Interviewer: The target is a bacterial winged helix-turn-helix domain-containing protein, with this sequence: MHMKTGEMAGEIWQALSSKGPLTLSTLMNETEEDYTVLLMGLGWLLREDKIKVEKKGKAWSISLK

The starting antibody Fv, numbered sequentially along each chain, is: VH: QVQLVQSGAEVKKPGSSVKVSCKASGGTSGLSYDSWVRQAPGQGLEWMGWIMREFNVANYAQKFQGRVIITADESSNTAYMELNSLKSEDTAVYYCAKIIRTFFFSGGKLNSNIESIWGQGTMVTVSS VL: DIVLTQTPLSLPVSLGDQASISCRSSQSVVDSFGNTQLHWYLQKPGQSPKLLIYKVSNRASGVPDRFSGSGSGTDFTLKISRVEAEDLGVYFCSQTDKKFRETFGAGTKLELK

Designer: All structures and binding outcomes here are computed predictions, not measurements.

Interviewer: Does the VH F55L design hold onto the target as well as the starting one?

Designer: Yes, about as well, by prediction. Phe55 in CDR-H2 rests against target Leu24 and Trp60, and leucine reaches both, so this greasy patch seems not to require an aromatic partner. The starting design remains the parent.

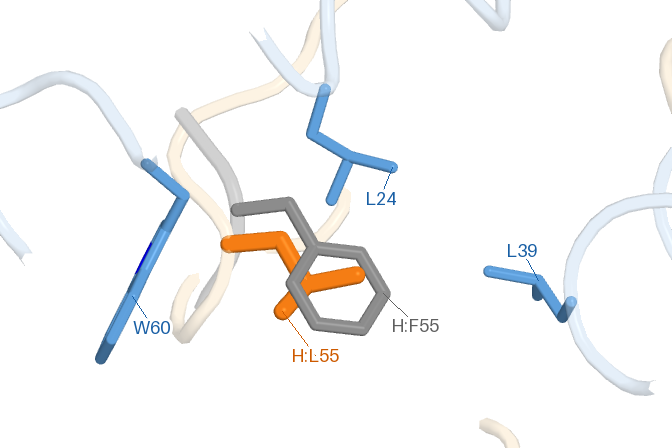
VH F55L near target Leu24, Leu39 and Trp60, with the old side chain gray, the new one orange and target residues blue. In every panel, a dashed line is a polar contact in that particular model; the description keeps to bonds found in a majority of the models.

Interviewer: Does VH E54R hurt binding?

Designer: No, predicted binding is essentially unchanged. This CDR-H2 residue hydrogen-bonds to target Trp60 through its backbone, which probably explains why reversing its charge is tolerated. VL Lys98 and Lys99 gain hydrogen bonds to the target backbone, to no clear advantage. The parent stays.

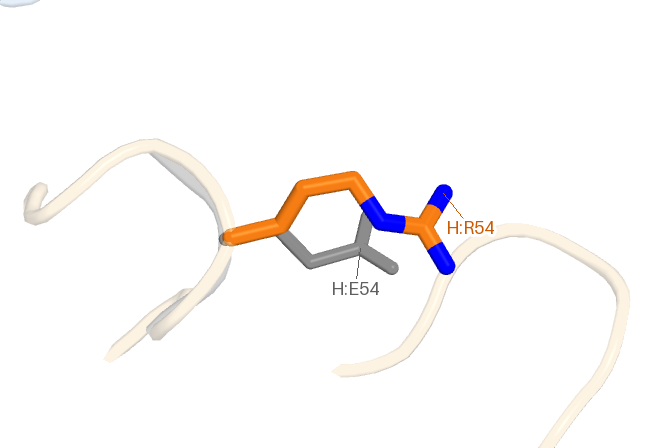
VH E54R, with no target residue close enough to be drawn.

Interviewer: How does VH F103L with VL K98R stack up against the parent?

Designer: It is predicted to fall behind, so both are dropped. VH Phe103 in CDR-H3 lies against target Thr36, whereas leucine only grazes Thr36 and Met40. In CDR-L3, arginine keeps lysine's contact with target Asp34 and its backbone hydrogen bond to Tyr35. The lost ring is the likelier cause, though the pairing leaves that open.

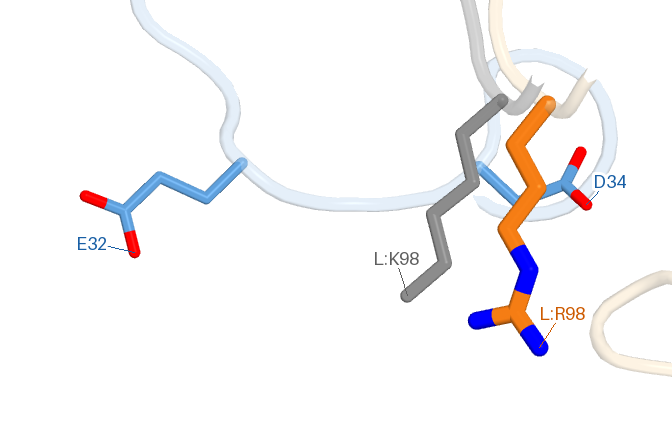
VL K98R beside target Glu32 and Asp34.

Interviewer: With VH S29F and F55L, does the antibody hold on as well as before?

Designer: Yes, the model puts it about level. Neither serine nor phenylalanine at VH 29 makes lasting contact with the target. VH Leu55 touches target Leu24 but this time misses Trp60, at no evident cost. Neither mutation is kept.

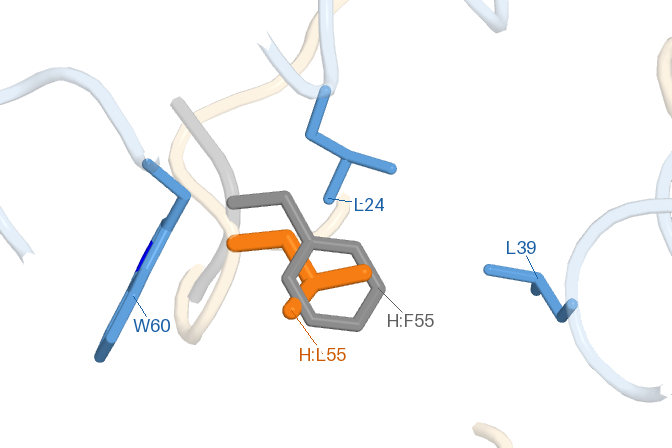
VH F55L near target Leu24, Leu39 and Trp60.

Interviewer: Does VH K109D hurt binding?

Designer: No, it is predicted to help, and this becomes the parent. The contacts don't explain why, as neither residue at this CDR-H3 position touches the target steadily. Swapping a positive charge for a negative one might alter the loop's shape or electrostatics, but that is conjecture.

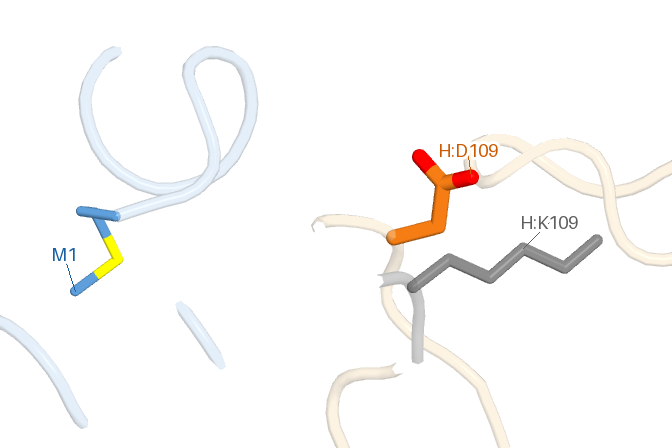
VH K109D near target Met1.

Interviewer: How does VH N56Q with V57I compare with the new parent?

Designer: Roughly level in the prediction, so neither carries forward. In CDR-H2, glutamine only brushes target Lys58, as asparagine does. The larger isoleucine extends valine's contact with target Met28 to Leu24 and Ser25, and VH Phe105 picks up target Met40. Touching more surface brings no apparent benefit here.

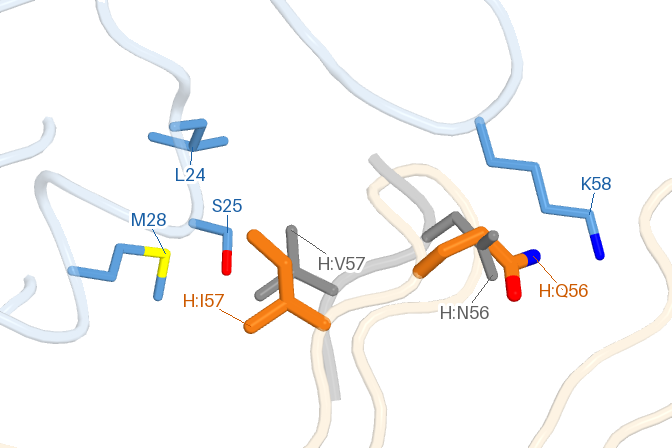
VH V57I and N56Q with target Leu24, Ser25, Met28 and Lys58.

Interviewer: Does a design with VL S32H and F33L keep its grip?

Designer: No, it is expected to hold less well, and the parent stays. In CDR-L1, histidine retains serine's contacts with target Lys4 and Asp34 and adds a hydrogen bond to Glu33. Leucine retains phenylalanine's contacts with target Thr36 and Val37 and adds His2. VL Lys98 also gains a hydrogen bond. Those gains don't account for the decline, and either mutation could be responsible.

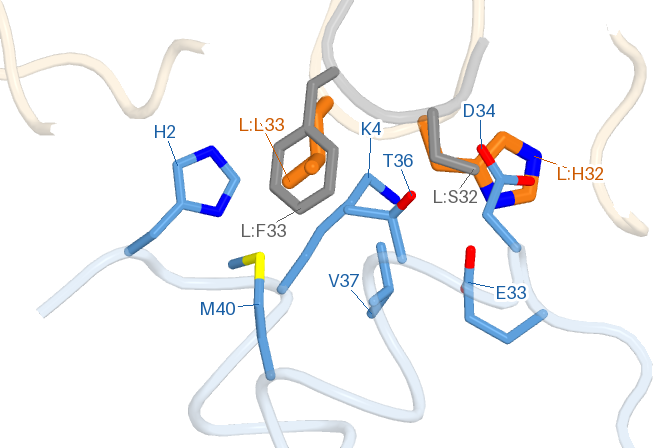
VL S32H and F33L with target His2, Lys4, Glu33, Asp34, Thr36, Val37 and Met40.

Interviewer: Do VH R101K and VL N35D hurt binding?

Designer: No, computed binding hardly moves, and neither is adopted. Arginine and lysine at VH 101 both just skim target Thr36, while VL 35 has no regular contact either way. Elsewhere, VL Phe33 gains target Met40 and VH Met52 loses target Met28. Both mutated sites look peripheral.

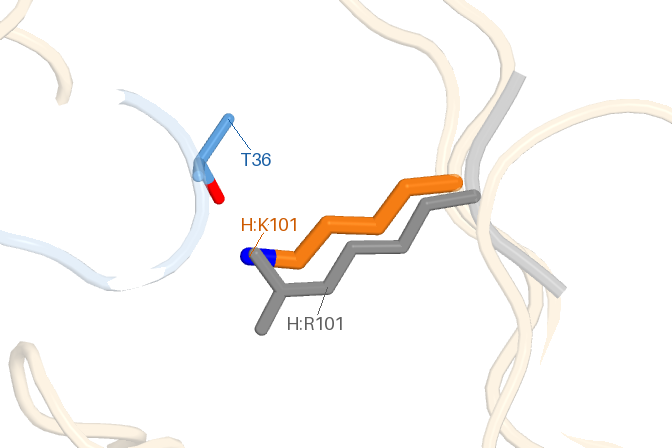
VH R101K near target Thr36.

Interviewer: Where does VH L31Q with VL F100I stand against the parent?

Designer: Far behind in the prediction, so both are discarded. VH Leu31 in CDR-H1 nestles against target Leu39, a hydrophobic pairing that polar glutamine loses. Isoleucine at VL 100, in CDR-L3, still meets target Tyr35, but without a ring. VH Met52 also loses target Met28, while VH Asn59 gains a hydrogen bond to Tyr35. Poorer hydrophobic packing is a plausible cause, but I can't divide the blame.

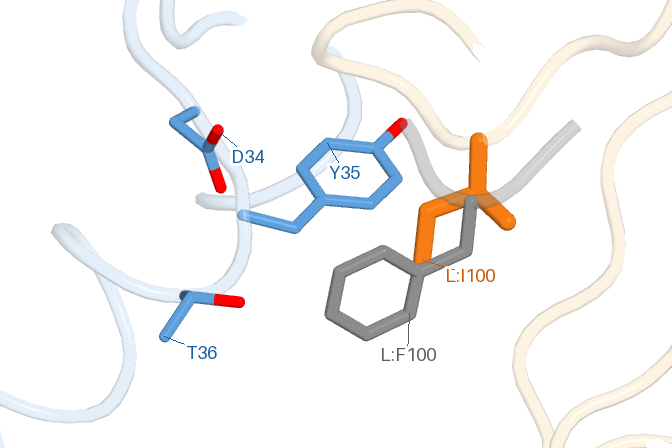
VL F100I beside target Asp34, Tyr35 and Thr36.

Interviewer: Does VL F100L alone hold on as well as the parent?

Designer: No, its predicted hold is weaker, so Phe100 stays. Leucine loses steady contact with target Tyr35, and a new hydrogen bond from VL Ser32 to target Asp34 doesn't compensate. This single mutation suggests that hydrophobicity is not enough here, and that a broad, flat ring suits Tyr35 better.

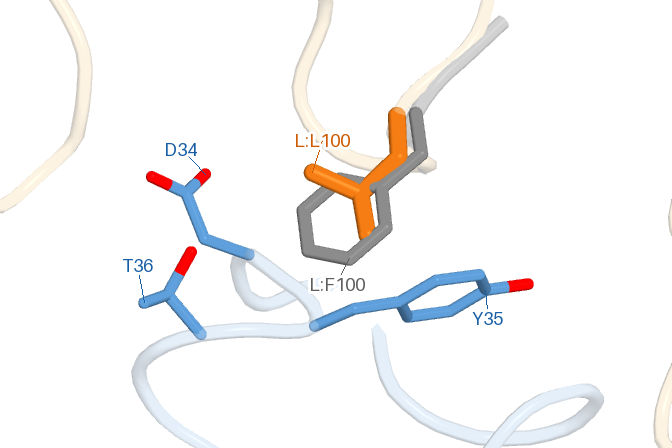
VL F100L beside target Asp34, Tyr35 and Thr36.

Interviewer: Does combining VH F103L with VL F100H hurt binding?

Designer: Yes, the model says it does, and the parent is unchanged. VH Leu103 again barely reaches target Thr36. Histidine keeps the Tyr35 contact and hydrogen-bonds to target Asp34 and Thr36, and VH Asn59 bonds to Tyr35. However, VL Ser32 loses its hold on Asp34, and VH Met52 loses target Met28. The new polar contacts apparently fail to offset the losses, though neither mutation is tested alone.

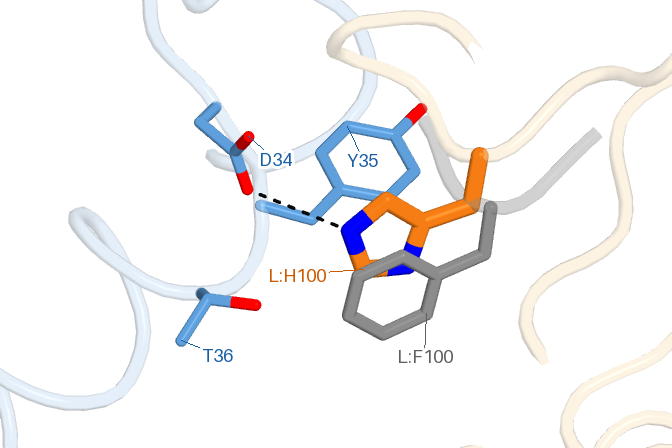
VL F100H beside target Asp34, Tyr35 and Thr36.

Interviewer: How does VH V57F with VL K99W stack up?

Designer: It is predicted to trail far behind, and neither is kept. In the parent, VH Val57 sits against target Met28, and VL Lys99 in CDR-L3 lies along target Tyr35. With both mutations, the model finds no reliable way to place the antibody, so I can't describe new contacts. One or both bulky rings may not fit.

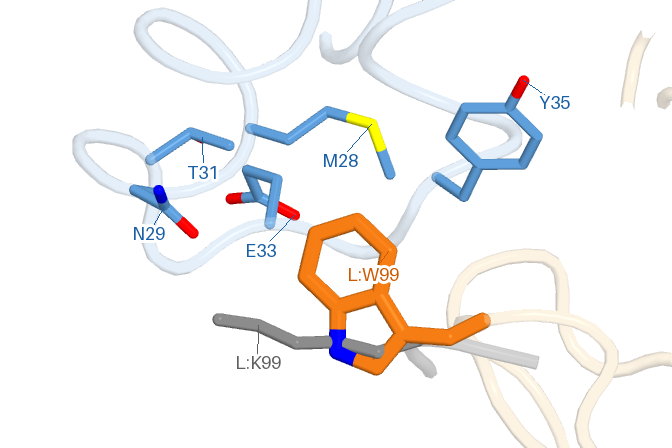
VL K99W with target Met28, Asn29, Thr31, Glu33 and Tyr35.

Interviewer: With VL F33Y and F100Y, does the antibody hold on as well as before?

Designer: Yes, and by prediction even better, making this the parent. VL Tyr33 keeps phenylalanine's contacts with target Thr36 and Val37, adds His2 and Met40, and hydrogen-bonds to Thr5. VL Tyr100 stays against target Tyr35 and hydrogen-bonds to Thr36. Tyrosine likely suits both sites because it preserves the six-membered ring while offering a hydroxyl to a nearby threonine. The credit belongs to the pair.

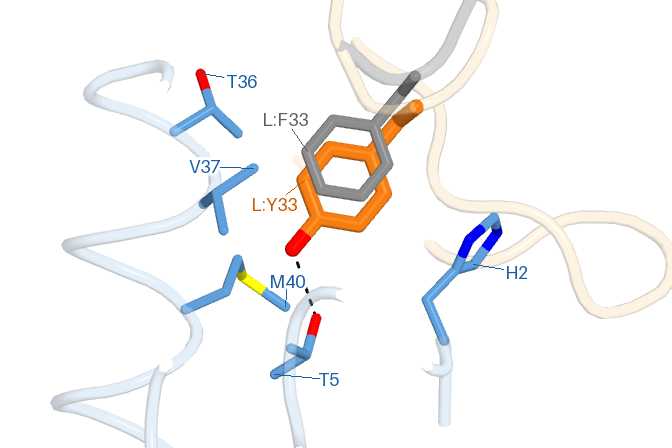
VL F33Y with target His2, Thr5, Thr36, Val37 and Met40.

Interviewer: Do VH R53I and L110I hurt binding?

Designer: No, they are predicted to help, and both join the parent. VH 53 in CDR-H2 has no consistent target contact before or after, and isoleucine at VH 110 in CDR-H3 leans on target Met40 just as leucine does. The contacts leave the gain unexplained, and it could come from either mutation.

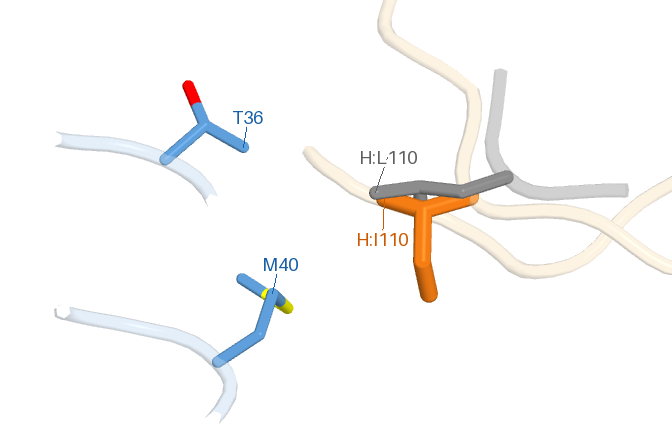
VH L110I near target Thr36 and Met40.

Interviewer: How does VH F105L compare with that parent?

Designer: Roughly level, as modelled, so Phe105 remains. Its ring in CDR-H3 touches target His2, while leucine makes no stable contact, which suggests this interaction contributes little.

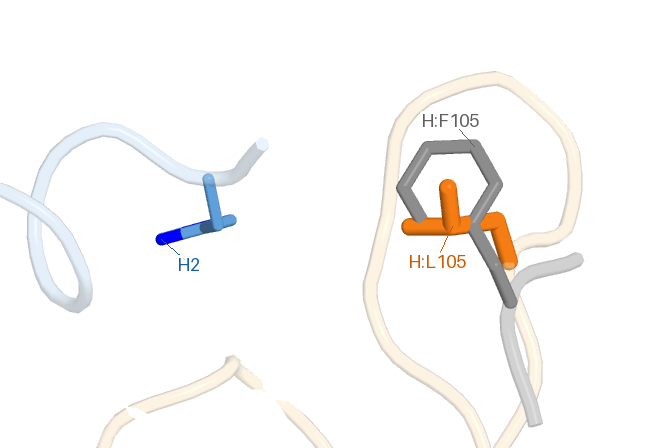
VH F105L near target His2.

Interviewer: Which design is best overall?

Designer: The one carrying VH R53I, K109D and L110I with VL F33Y and F100Y. It is predicted to bind far better than the start, with a confidently modelled interface in which VH Asp109 now touches target Met1. Its sequence is: VH: QVQLVQSGAEVKKPGSSVKVSCKASGGTSGLSYDSWVRQAPGQGLEWMGWIMIEFNVANYAQKFQGRVIITADESSNTAYMELNSLKSEDTAVYYCAKIIRTFFFSGGDINSNIESIWGQGTMVTVSS VL: DIVLTQTPLSLPVSLGDQASISCRSSQSVVDSYGNTQLHWYLQKPGQSPKLLIYKVSNRASGVPDRFSGSGSGTDFTLKISRVEAEDLGVYFCSQTDKKYRETFGAGTKLELK

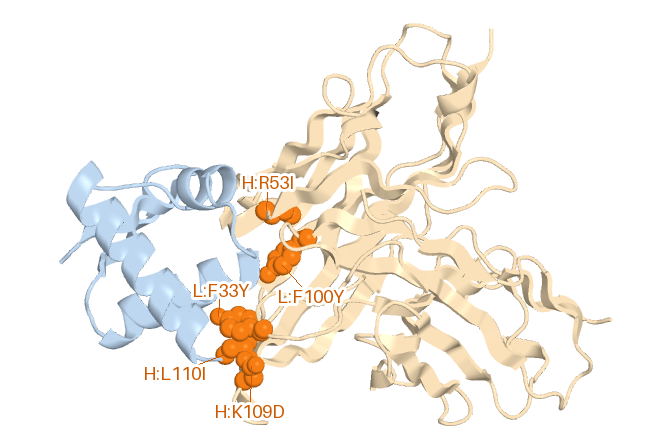
The whole final complex, with the target pale blue, the binder pale orange and side chains that differ from the start as orange spheres.

Interviewer: What does this target want from a binder?

Designer: The predictions favor aromatic rings around the target helix bearing Tyr35, Thr36, Val37 and Met40. That means tyrosines at VL 33 and 100, which hydrogen-bond to target Thr5 and Thr36, and probably phenylalanine at VH 103. They also favor hydrophobic side chains at VH 31 against target Leu39, at VH 110 against Met40, and at VH 55 against Leu24 and Trp60, with valine or isoleucine at VH 57 against Met28. Aspartate at VH 109, and isoleucine at VH 53 alongside Ile110, are favored for unclear reasons.

The best design also retains several untested contacts: VH Trp50 on target Tyr35, VH Met52 on Met28, and a salt bridge from VH Glu74 to Lys55. VL Ser32, Lys98 and Lys99 hydrogen-bond along the target stretch from Thr31 to Tyr35.

The predictions argue against leucine at VL 100 and, from paired mutations only, against smaller side chains at VH 103 and VL 33, a polar one at VH 31, or bulky rings at VH 57 and VL 99 together. Extra contacts alone do not reliably improve predicted binding.